# Side-chain changes in an antibody Fv against a STAS/SEC14 domain: a supplementary note

The target is a STAS/SEC14 domain-containing protein from unclassified Aureispira, and the binder is an antibody Fv. The site poses a mixed chemical problem. A greasy patch on its helices asks for nonpolar side chains, yet it is ringed by lysines, with an arginine, a histidine and a few acids close by. A binder has to cover the patch while also answering the charges around it.

Structures and outcomes here are both computed, not measured: each effect on binding is a call that rests on how a structure prediction model rated the interface.

Target sequence: MYIVERKDYGVKITFAGFIREKEMKAWQLEMVKLLKTLPDKFGMLIDMREMKAIPAESQQILMATQKIFKPHVLRSASITAAAITNMQFKRMGDKTKVNETKIFINALEVPNWEEVGETWIVKGTAPEEEGDA

Starting Fv, the first baseline: VH: EVQLQESGPSLVKPSQTLSLTCSVTGDSITFDVWSWIRKFPGNKLEYMGYINALGITRYHPSLKSRISITRDTSKNQYYLQLNSVTTEDTATYYCARTYPDYWGQGTSVTVSS VL: DIVLTQSPATLSVTPGDSVSLSCRASQSVISYLHWYQQKSHESPRLLIKYATTRDSGIPSRFSGSGSGTDFTLSINSVETEDFGMYFCQQTIRSPYTFGGGTKLEIK

Structure prediction before any mutation:
Amino acid sequence: MYIVERKDYGVKITFAGFIREKEMKAWQLEMVKLLKTLPDKFGMLIDMREMKAIPAESQQILMATQKIFKPHVLRSASITAAAITNMQFKRMGDKTKVNETKIFINALEVPNWEEVGETWIVKGTAPEEEGDA
Amino acid sequence: EVQLQESGPSLVKPSQTLSLTCSVTGDSITFDVWSWIRKFPGNKLEYMGYINALGITRYHPSLKSRISITRDTSKNQYYLQLNSVTTEDTATYYCARTYPDYWGQGTSVTVSS
Amino acid sequence: DIVLTQSPATLSVTPGDSVSLSCRASQSVISYLHWYQQKSHESPRLLIKYATTRDSGIPSRFSGSGSGTDFTLSINSVETEDFGMYFCQQTIRSPYTFGGGTKLEIK
Repeated sequence: MYIVERKDYGVKITFAGFIREKEMKAWQLEMVKLLKTLPDKFGMLIDMREMKAIPAESQQILMATQKIFKPHVLRSASITAAAITNMQFKRMGDKTKVNETKIFINALEVPNWEEVGETWIVKGTAPEEEGDA
Repeated sequence: EVQLQESGPSLVKPSQTLSLTCSVTGDSITFDVWSWIRKFPGNKLEYMGYINALGITRYHPSLKSRISITRDTSKNQYYLQLNSVTTEDTATYYCARTYPDYWGQGTSVTVSS
Repeated sequence: DIVLTQSPATLSVTPGDSVSLSCRASQSVISYLHWYQQKSHESPRLLIKYATTRDSGIPSRFSGSGSGTDFTLSINSVETEDFGMYFCQQTIRSPYTFGGGTKLEIK
């Protein structure tokens, strides 16, 4: 399942569970509609704490969406709890170059992950040493 | 490798419409942001506007009433139309990707009667 | 509009000299400031993105620094192929704008 929320800094996305191709396409269409209403530059926070391993077709849709959004994303923070989804997102973001302005926050090590992520998004202040992927 | 190539007329009469084509190879215009930039005599650069991966456009406010950027995704091309040109529109016109990180070679356009 | 002021307008140097080029923004662009080189009869070439990050294939003698409103492009030990125009650009706010440029020329 997914939730997309408009925030003062831009957009918050929550992903949870197993998201197959059909649901990921629905999410992409919602993101496309939202992009039409957003300013030229905005921030993104992506909560993936409850996300399961991402199927290959869903990964393709995610990467395509990242390429659409990248020119408009000022800074982003991805919140992880599972090693597999952290590794999948890091690989996708390296291919699409969204990791140039993204940090990864391990929610198991950083209890106030939302505040830390928002501080990065708004101020560009990175947290001290992050957990490794 | 990403390559961009401008094409169109090198001479346009005042009050006419300048129409340019950018042909893109090595990447799909359904991703990223695709721009038109011009360089005036005297080395002044102006970012004219862009079309993004979804076909959404943003234009320089001074050009908004006379500029149109469009695309044809099946040809992997995007286009500039600039209406009602004057001699002040004489410049080298570039198509470019993103910030830009890739530039076309540029096409010189003179507006003269 | 965000005005980018580049200085000096011209730098005359001997190959092997180290130089610094300035770009000042009329309001904060955070780190959304990019540097380009343009040689005669060529298209501009991206050197530095996001104020400090060299683009792929750019020699290490080029470096960028600054944030907010004051930015510097540094060239350590200028080589003969480095002569030409240098432009800064902001992409934080539409309309995106360029500086007026600095000409780097042989002394």

H: marks the heavy chain and L: the light chain, each numbered sequentially from its first residue; residues without a prefix belong to the target. In the starting model, H:F31, H:A53 and H:L54 cover the greasy patch formed by V32, L35, A64 and I68. H:Y50 and H:R58 engage D40, and H:V33 sits against P71. The light chain reaches K41, L74, E100 and T101. Every variant below is compared with the baseline of its moment.

## 1. L:I30N

The swap of isoleucine for asparagine at L:30, in CDR-L1, is much less likely to bind, by the model. In the baseline, L:I30 makes only a marginal contact with R75. With L:N30 the model settles on no placement it trusts, so no new contact can be read. A plausible reason is that a polar amide gives up the nonpolar surface that isoleucine offers at the edge of the site. The baseline is unchanged.

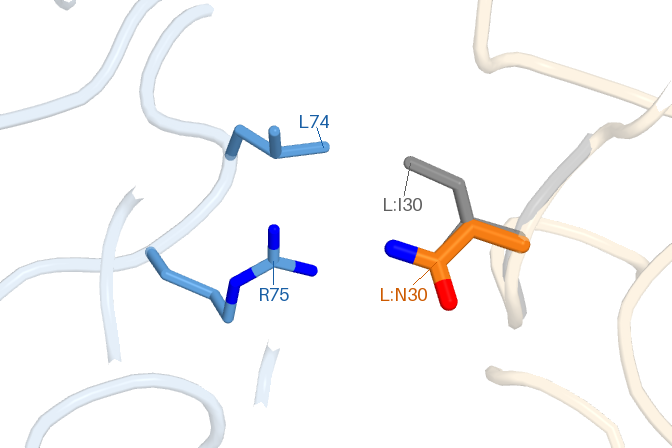
Close-up of L:I30N laid onto the earlier design's pose, with the old side chain in gray, the new one in orange and target residues L74 and R75 in blue. These views use one predicted model apiece and draw its polar contacts as dashes; the description keeps to bonds found in a majority of the models.

## 2. H:V33D

Placing aspartate at H:33, in CDR-H1, ranks far lower than the baseline. H:V33 rests against P71, a nonpolar contact. The variant has no reliably modelled position for H:D33, and the packing cannot be assumed to survive. Aspartate probably fails here because a charged side chain is a poor partner for a proline. The starting design remains the baseline.

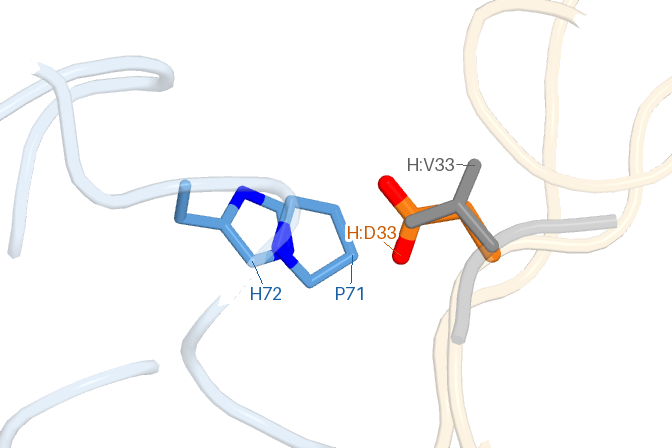
Close-up of H:V33D laid onto the earlier design's pose, with target residues P71 and H72.

## 3. H:V33F

At the same position, phenylalanine is also expected to hurt binding badly. The valine it replaces packs against P71; the model cannot place H:F33 with confidence. This side chain is nonpolar, so polarity is not the issue. Its bulk may be, since a phenyl ring needs far more room than valine, though without a dependable pose that stays a guess. The baseline does not move.

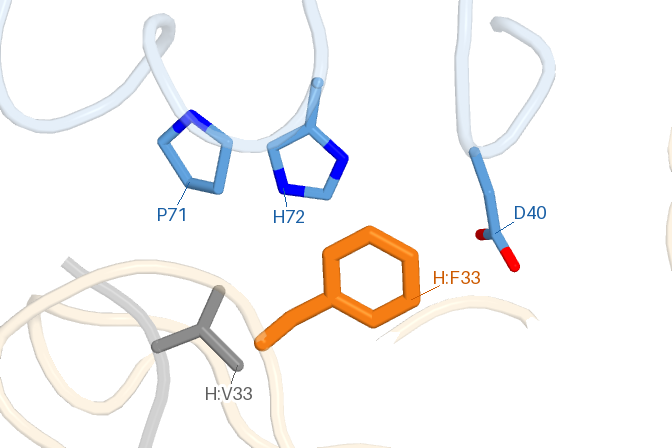
Close-up of H:V33F, with target residues D40, P71 and H72.

## 4. H:V33L

With leucine at H:33, the variant is much more likely to bind, by the model, and it becomes the new baseline. The listed contact is the same before and after: valine packs against P71, and so does leucine. The gain may come from leucine's slightly larger nonpolar surface, which adds bulk without a ring or a charge. The contact itself does not show why the improvement is so large.

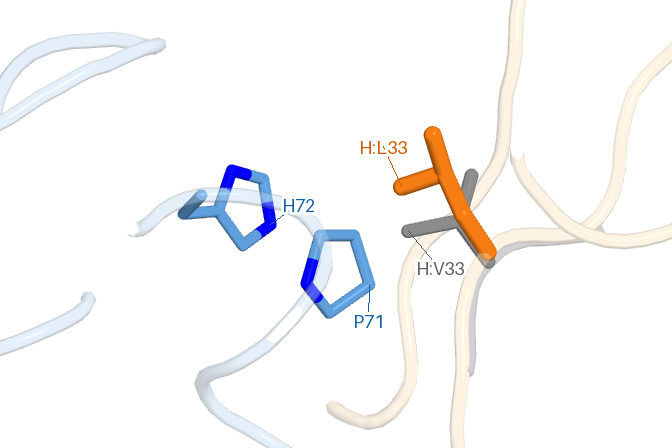
Close-up of H:V33L, with target residues P71 and H72.

## 5. L:I92Q

Glutamine in place of isoleucine at L:92, in CDR-L3, makes the modelled interaction much weaker. L:I92 packs against L74, one nonpolar side chain on another. L:Q92 keeps only glancing contact with L74 and K41. The likely cause is polarity: an amide gains little from lying beside a leucine. The baseline still carries L:I92.

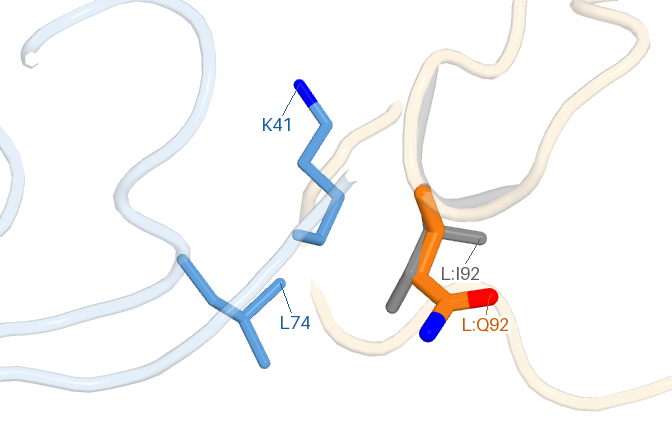
Close-up of L:I92Q, with target residues K41 and L74.

## 6. H:Y50K

Lysine at H:50, in CDR-H2, ranks far below the baseline. H:Y50 does two jobs, hydrogen bonding to D40 and packing on H72. The model offers no trustworthy position for H:K50, so neither job can be shown to continue. Lysine's charge could in principle suit D40, but it lacks the aromatic ring that tyrosine sets against H72, and it adds positive charge to a site already rich in it. The baseline keeps its tyrosine.

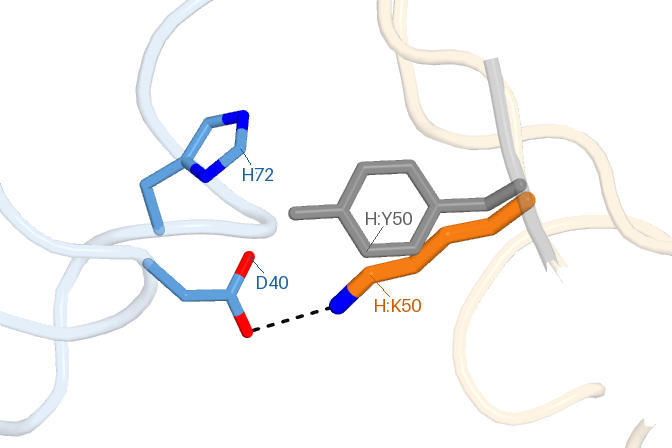
Close-up of H:Y50K, with target residues D40 and H72.

## 7. H:F31A

Cutting phenylalanine back to alanine at H:31, in CDR-H1, is expected to hurt binding severely. In the baseline, H:F31 packs on A64, K67 and I68, which places it on the greasy helical patch. H:A31 has no confidently modelled position. Size offers the simplest reading: alanine is too small to cover what the phenyl ring covers. The baseline stands.

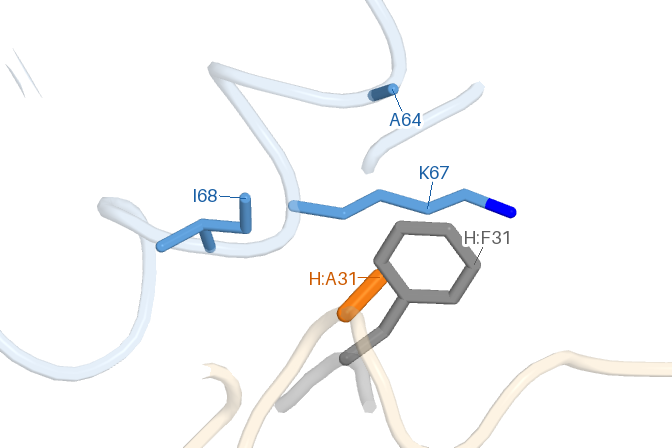
Close-up of H:F31A, with target residues A64, K67 and I68.

## 8. H:D101S

Serine for aspartate at H:101, in CDR-H3, is much less likely to bind, by the model. The size of the drop is hard to explain from contacts, because H:D101 has only a faint one, with K97, and H:S101 cannot be placed reliably. Losing a negative charge near a lysine may contribute. The swap is not carried forward.

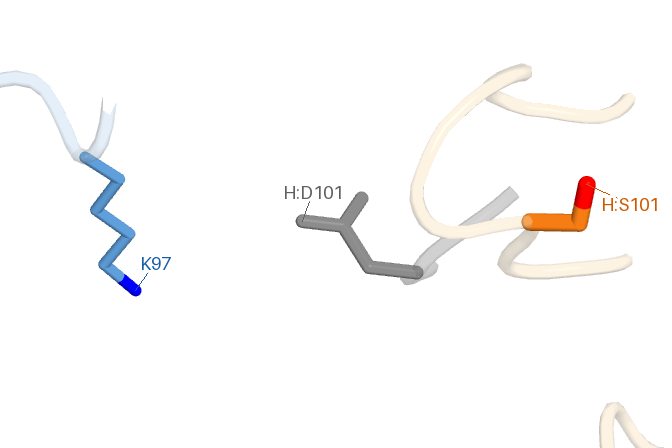
Close-up of H:D101S, with target residue K97.

## 9. H:F31G

Glycine at H:31 also ranks far lower than the baseline. The packing of H:F31 on A64, K67 and I68 disappears, and H:G31 holds no lasting contact with the target. The neighboring H:D32 loses its backbone-to-backbone hydrogen bond with K67 as well. As with alanine, the missing aromatic bulk is the likely root, and glycine's flexibility may add to the damage. H:F31 stays in the baseline.

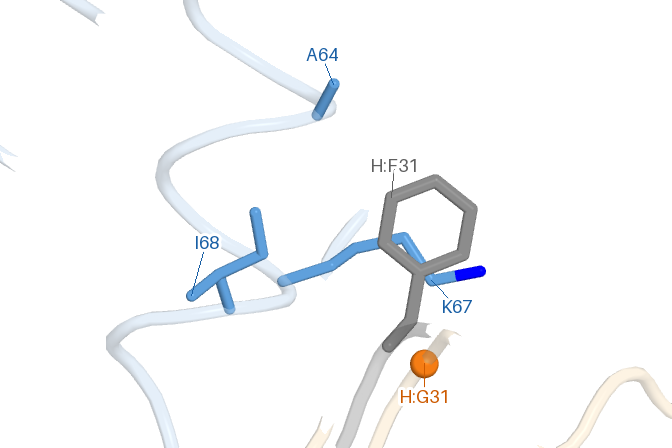
Close-up of H:F31G, with target residues A64, K67 and I68.

## 10. H:D32T

Threonine at H:32, in CDR-H1, makes the modelled interaction far weaker. H:D32 joins K67 through a hydrogen bond between the two backbones. H:T32 loses that bond and only grazes K67, I68 and P71, while H:Y99 loses its hydrogen bond to E100. Because the lost bond involves backbone, the side chain's part must be indirect; giving up a negative charge in a lysine-rich region may also matter. The baseline is retained.

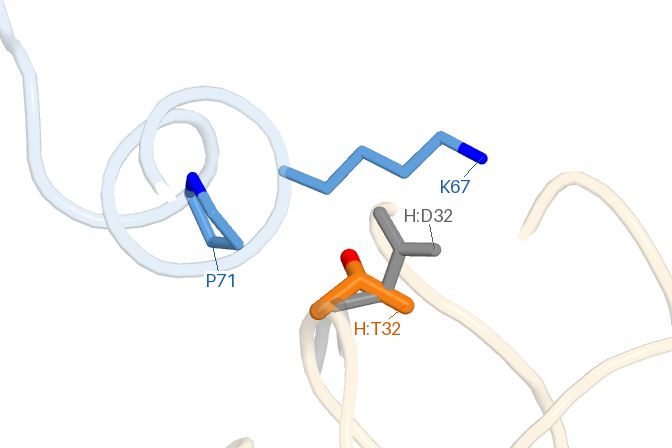
Close-up of H:D32T, with target residues K67 and P71.

## 11. H:L54I

Isoleucine for leucine at H:54, in CDR-H2, is more likely to bind, by the model, and joins H:V33L in the new baseline. H:L54 packs on V32, L35 and I68. H:I54 keeps V32 and L35 but contacts K36 instead of I68. The two side chains are equally greasy and equal in size, so the difference presumably lies in shape. The contacts, one traded for another, do not settle the matter.

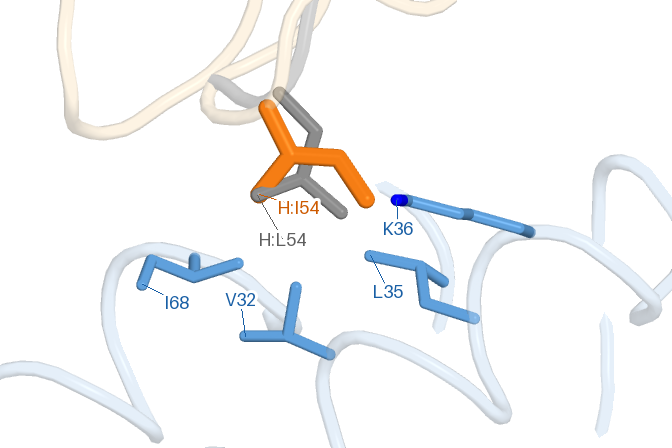
Close-up of H:L54I, with target residues V32, L35, K36 and I68.

## 12. H:L33H

Histidine at H:33 ranks far lower than the baseline, which now has leucine there. Both side chains are modelled packing on P71, so the listed contact does not account for the loss. A reasonable inference is that histidine's polar ring suits this nonpolar spot less well than leucine's plain hydrocarbon. The leucine remains.

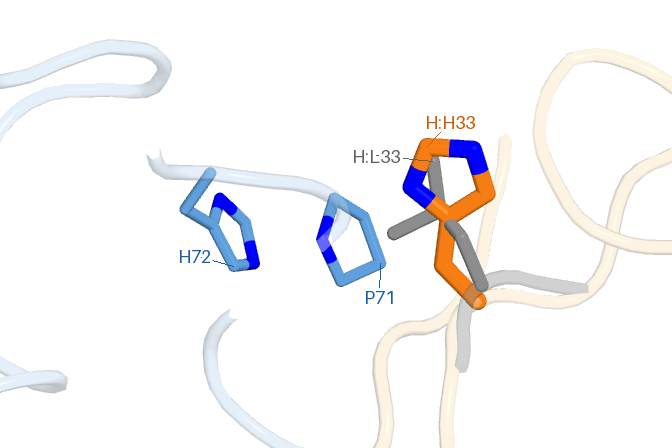
Close-up of H:L33H, with target residues P71 and H72.

## 13. H:Y50N

Asparagine at H:50 is expected to hurt binding heavily. H:Y50's hydrogen bond to D40 and its packing on H72 both vanish, and H:N50 makes no stable contact of its own. The whole pose shifts: H:F31 no longer packs on I68, L:I92 comes off L74, and L:Y96 loses its hydrogen bond to K41. Asparagine can hydrogen bond, but it is small and has no aromatic ring, which probably leaves this central position unfilled. The baseline is as before.

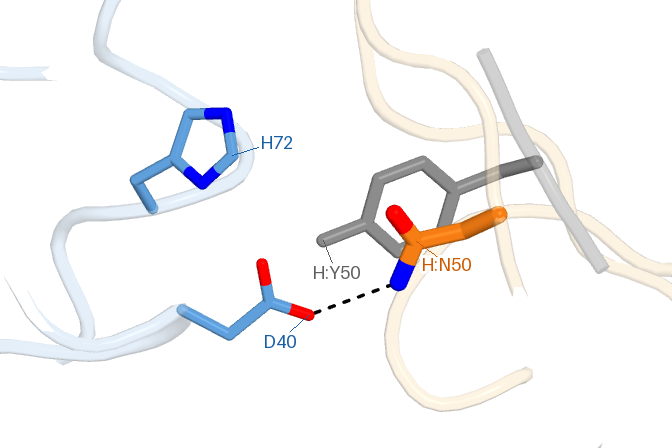
Close-up of H:Y50N, with target residues D40 and H72.

## 14. H:R58G

Glycine at H:58, in CDR-H2, is much less likely to bind, by the model. H:R58 is a busy residue: its side chain hydrogen bonds to the backbone of L38, packs on D40 and forms a salt bridge with that same acid. Glycine has no side chain to do any of this, and the model finds no dependable placement for it. Loss of the positive charge facing D40 is the probable cause. The arginine stays.

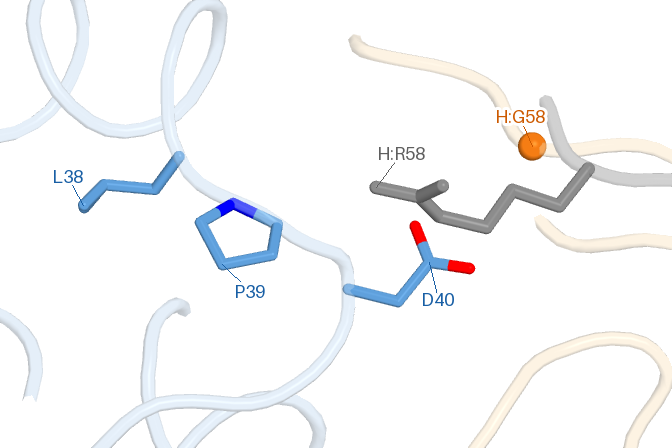
Close-up of H:R58G, with target residues L38, P39 and D40.

## 15. H:I56L

Leucine at H:56, in CDR-H2, leaves predicted binding about the same, and the baseline is not changed. H:I56 packs on K36, and H:L56 does likewise. The one recorded difference lies elsewhere, where H:F31 gives up its contact with I68. Exchanging one aliphatic side chain for another of equal size appears to be tolerated here.

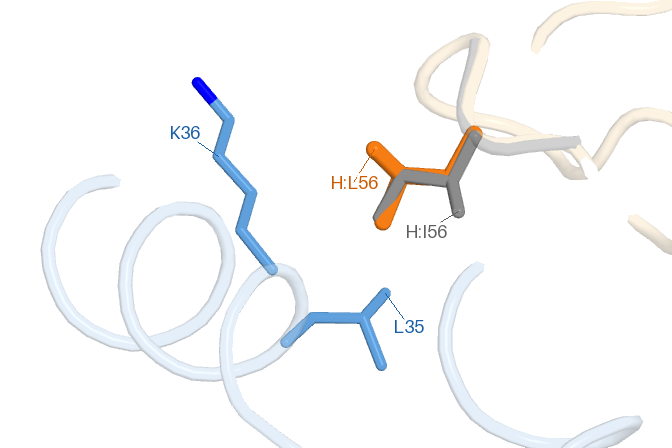
Close-up of H:I56L, with target residues L35 and K36.

## 16. L:Y32D

Aspartate for tyrosine at L:32, in CDR-L1, ranks higher than the baseline and replaces it. L:Y32 packs on K41 and L74 and hydrogen bonds to the backbone of V73 and L74. L:D32 drops all of that for a salt bridge with R75. Around it, L:I30 now packs on R75, H:Y50 packs on D40, and L:Y96 packs on K41 while losing its hydrogen bond there. Opposite charge is the likely benefit: an acid meets an arginine that the tyrosine left unpaired.

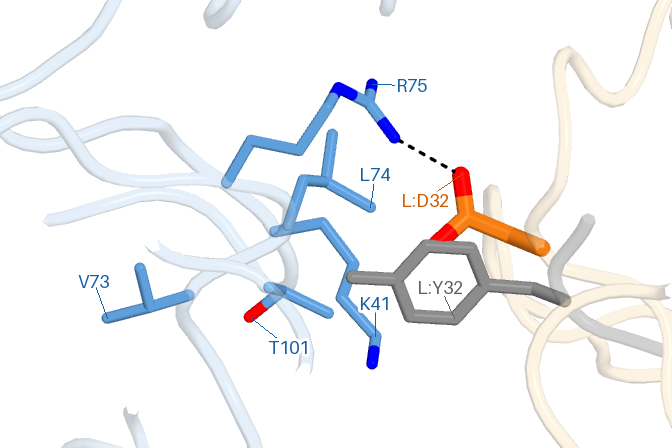
Close-up of L:Y32D, with target residues K41, V73, L74, R75 and T101.

## 17. L:D32F

Phenylalanine at L:32 is less likely to bind, by the model, than the aspartate now in the baseline. The salt bridge with R75 goes, and L:F32 packs on L74 instead. L:Y96 regains its hydrogen bond to K41, but L:I30 loses its packing on R75 and K123. H:R97 also moves out of its close approach to K97, a like-charge pairing whose loss should not hurt. The missing negative charge beside R75 is the simplest explanation. The aspartate is kept.

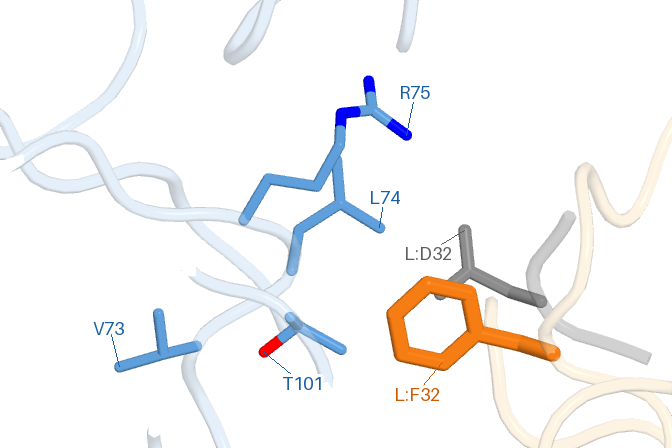
Close-up of L:D32F, with target residues V73, L74, R75 and T101.

## The best design

The best design overall is the starting Fv with H:V33L, H:L54I and L:Y32D, and it is predicted to be far better than the start.

Final Fv: VH: EVQLQESGPSLVKPSQTLSLTCSVTGDSITFDLWSWIRKFPGNKLEYMGYINAIGITRYHPSLKSRISITRDTSKNQYYLQLNSVTTEDTATYYCARTYPDYWGQGTSVTVSS VL: DIVLTQSPATLSVTPGDSVSLSCRASQSVISDLHWYQQKSHESPRLLIKYATTRDSGIPSRFSGSGSGTDFTLSINSVETEDFGMYFCQQTIRSPYTFGGGTKLEIK

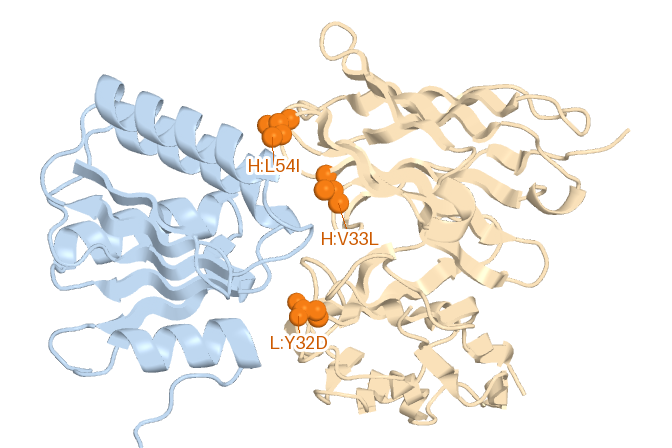
The whole final complex, with the target in pale blue, the binder in pale orange and the side chains that differ from the start as orange spheres.

## What this target wants from a binder

The predictions favor a heavy chain that covers the helical patch with nonpolar side chains of the right size. H:31 calls for a large aromatic over A64, K67 and I68; alanine and glycine both fail. H:33, against P71, favors leucine over valine, while aspartate, histidine and phenylalanine all rank far lower, which argues against charge, polarity and a bulky ring. H:54 prefers isoleucine to leucine beside V32 and L35, and H:56 accepts either.

Around D40, the predictions favor tyrosine at H:50, which also reaches H72, and arginine at H:58. Lysine or asparagine at the first, and glycine at the second, are best avoided. The acids at H:32 and H:101 also appear worth keeping, although their contacts explain only part of their value.

On the light chain, an acid at L:32 suits R75 better than either aromatic tried. Isoleucine is favored at L:30 and L:92, where the polar amides tested are predicted to be costly. More broadly, the model rewards nonpolar side chains on the greasy surface and opposite charges where the target has an unpaired one. Single swaps support each of these preferences, but the reasons behind them remain inferences, and whether any of these designs truly binds is unknown.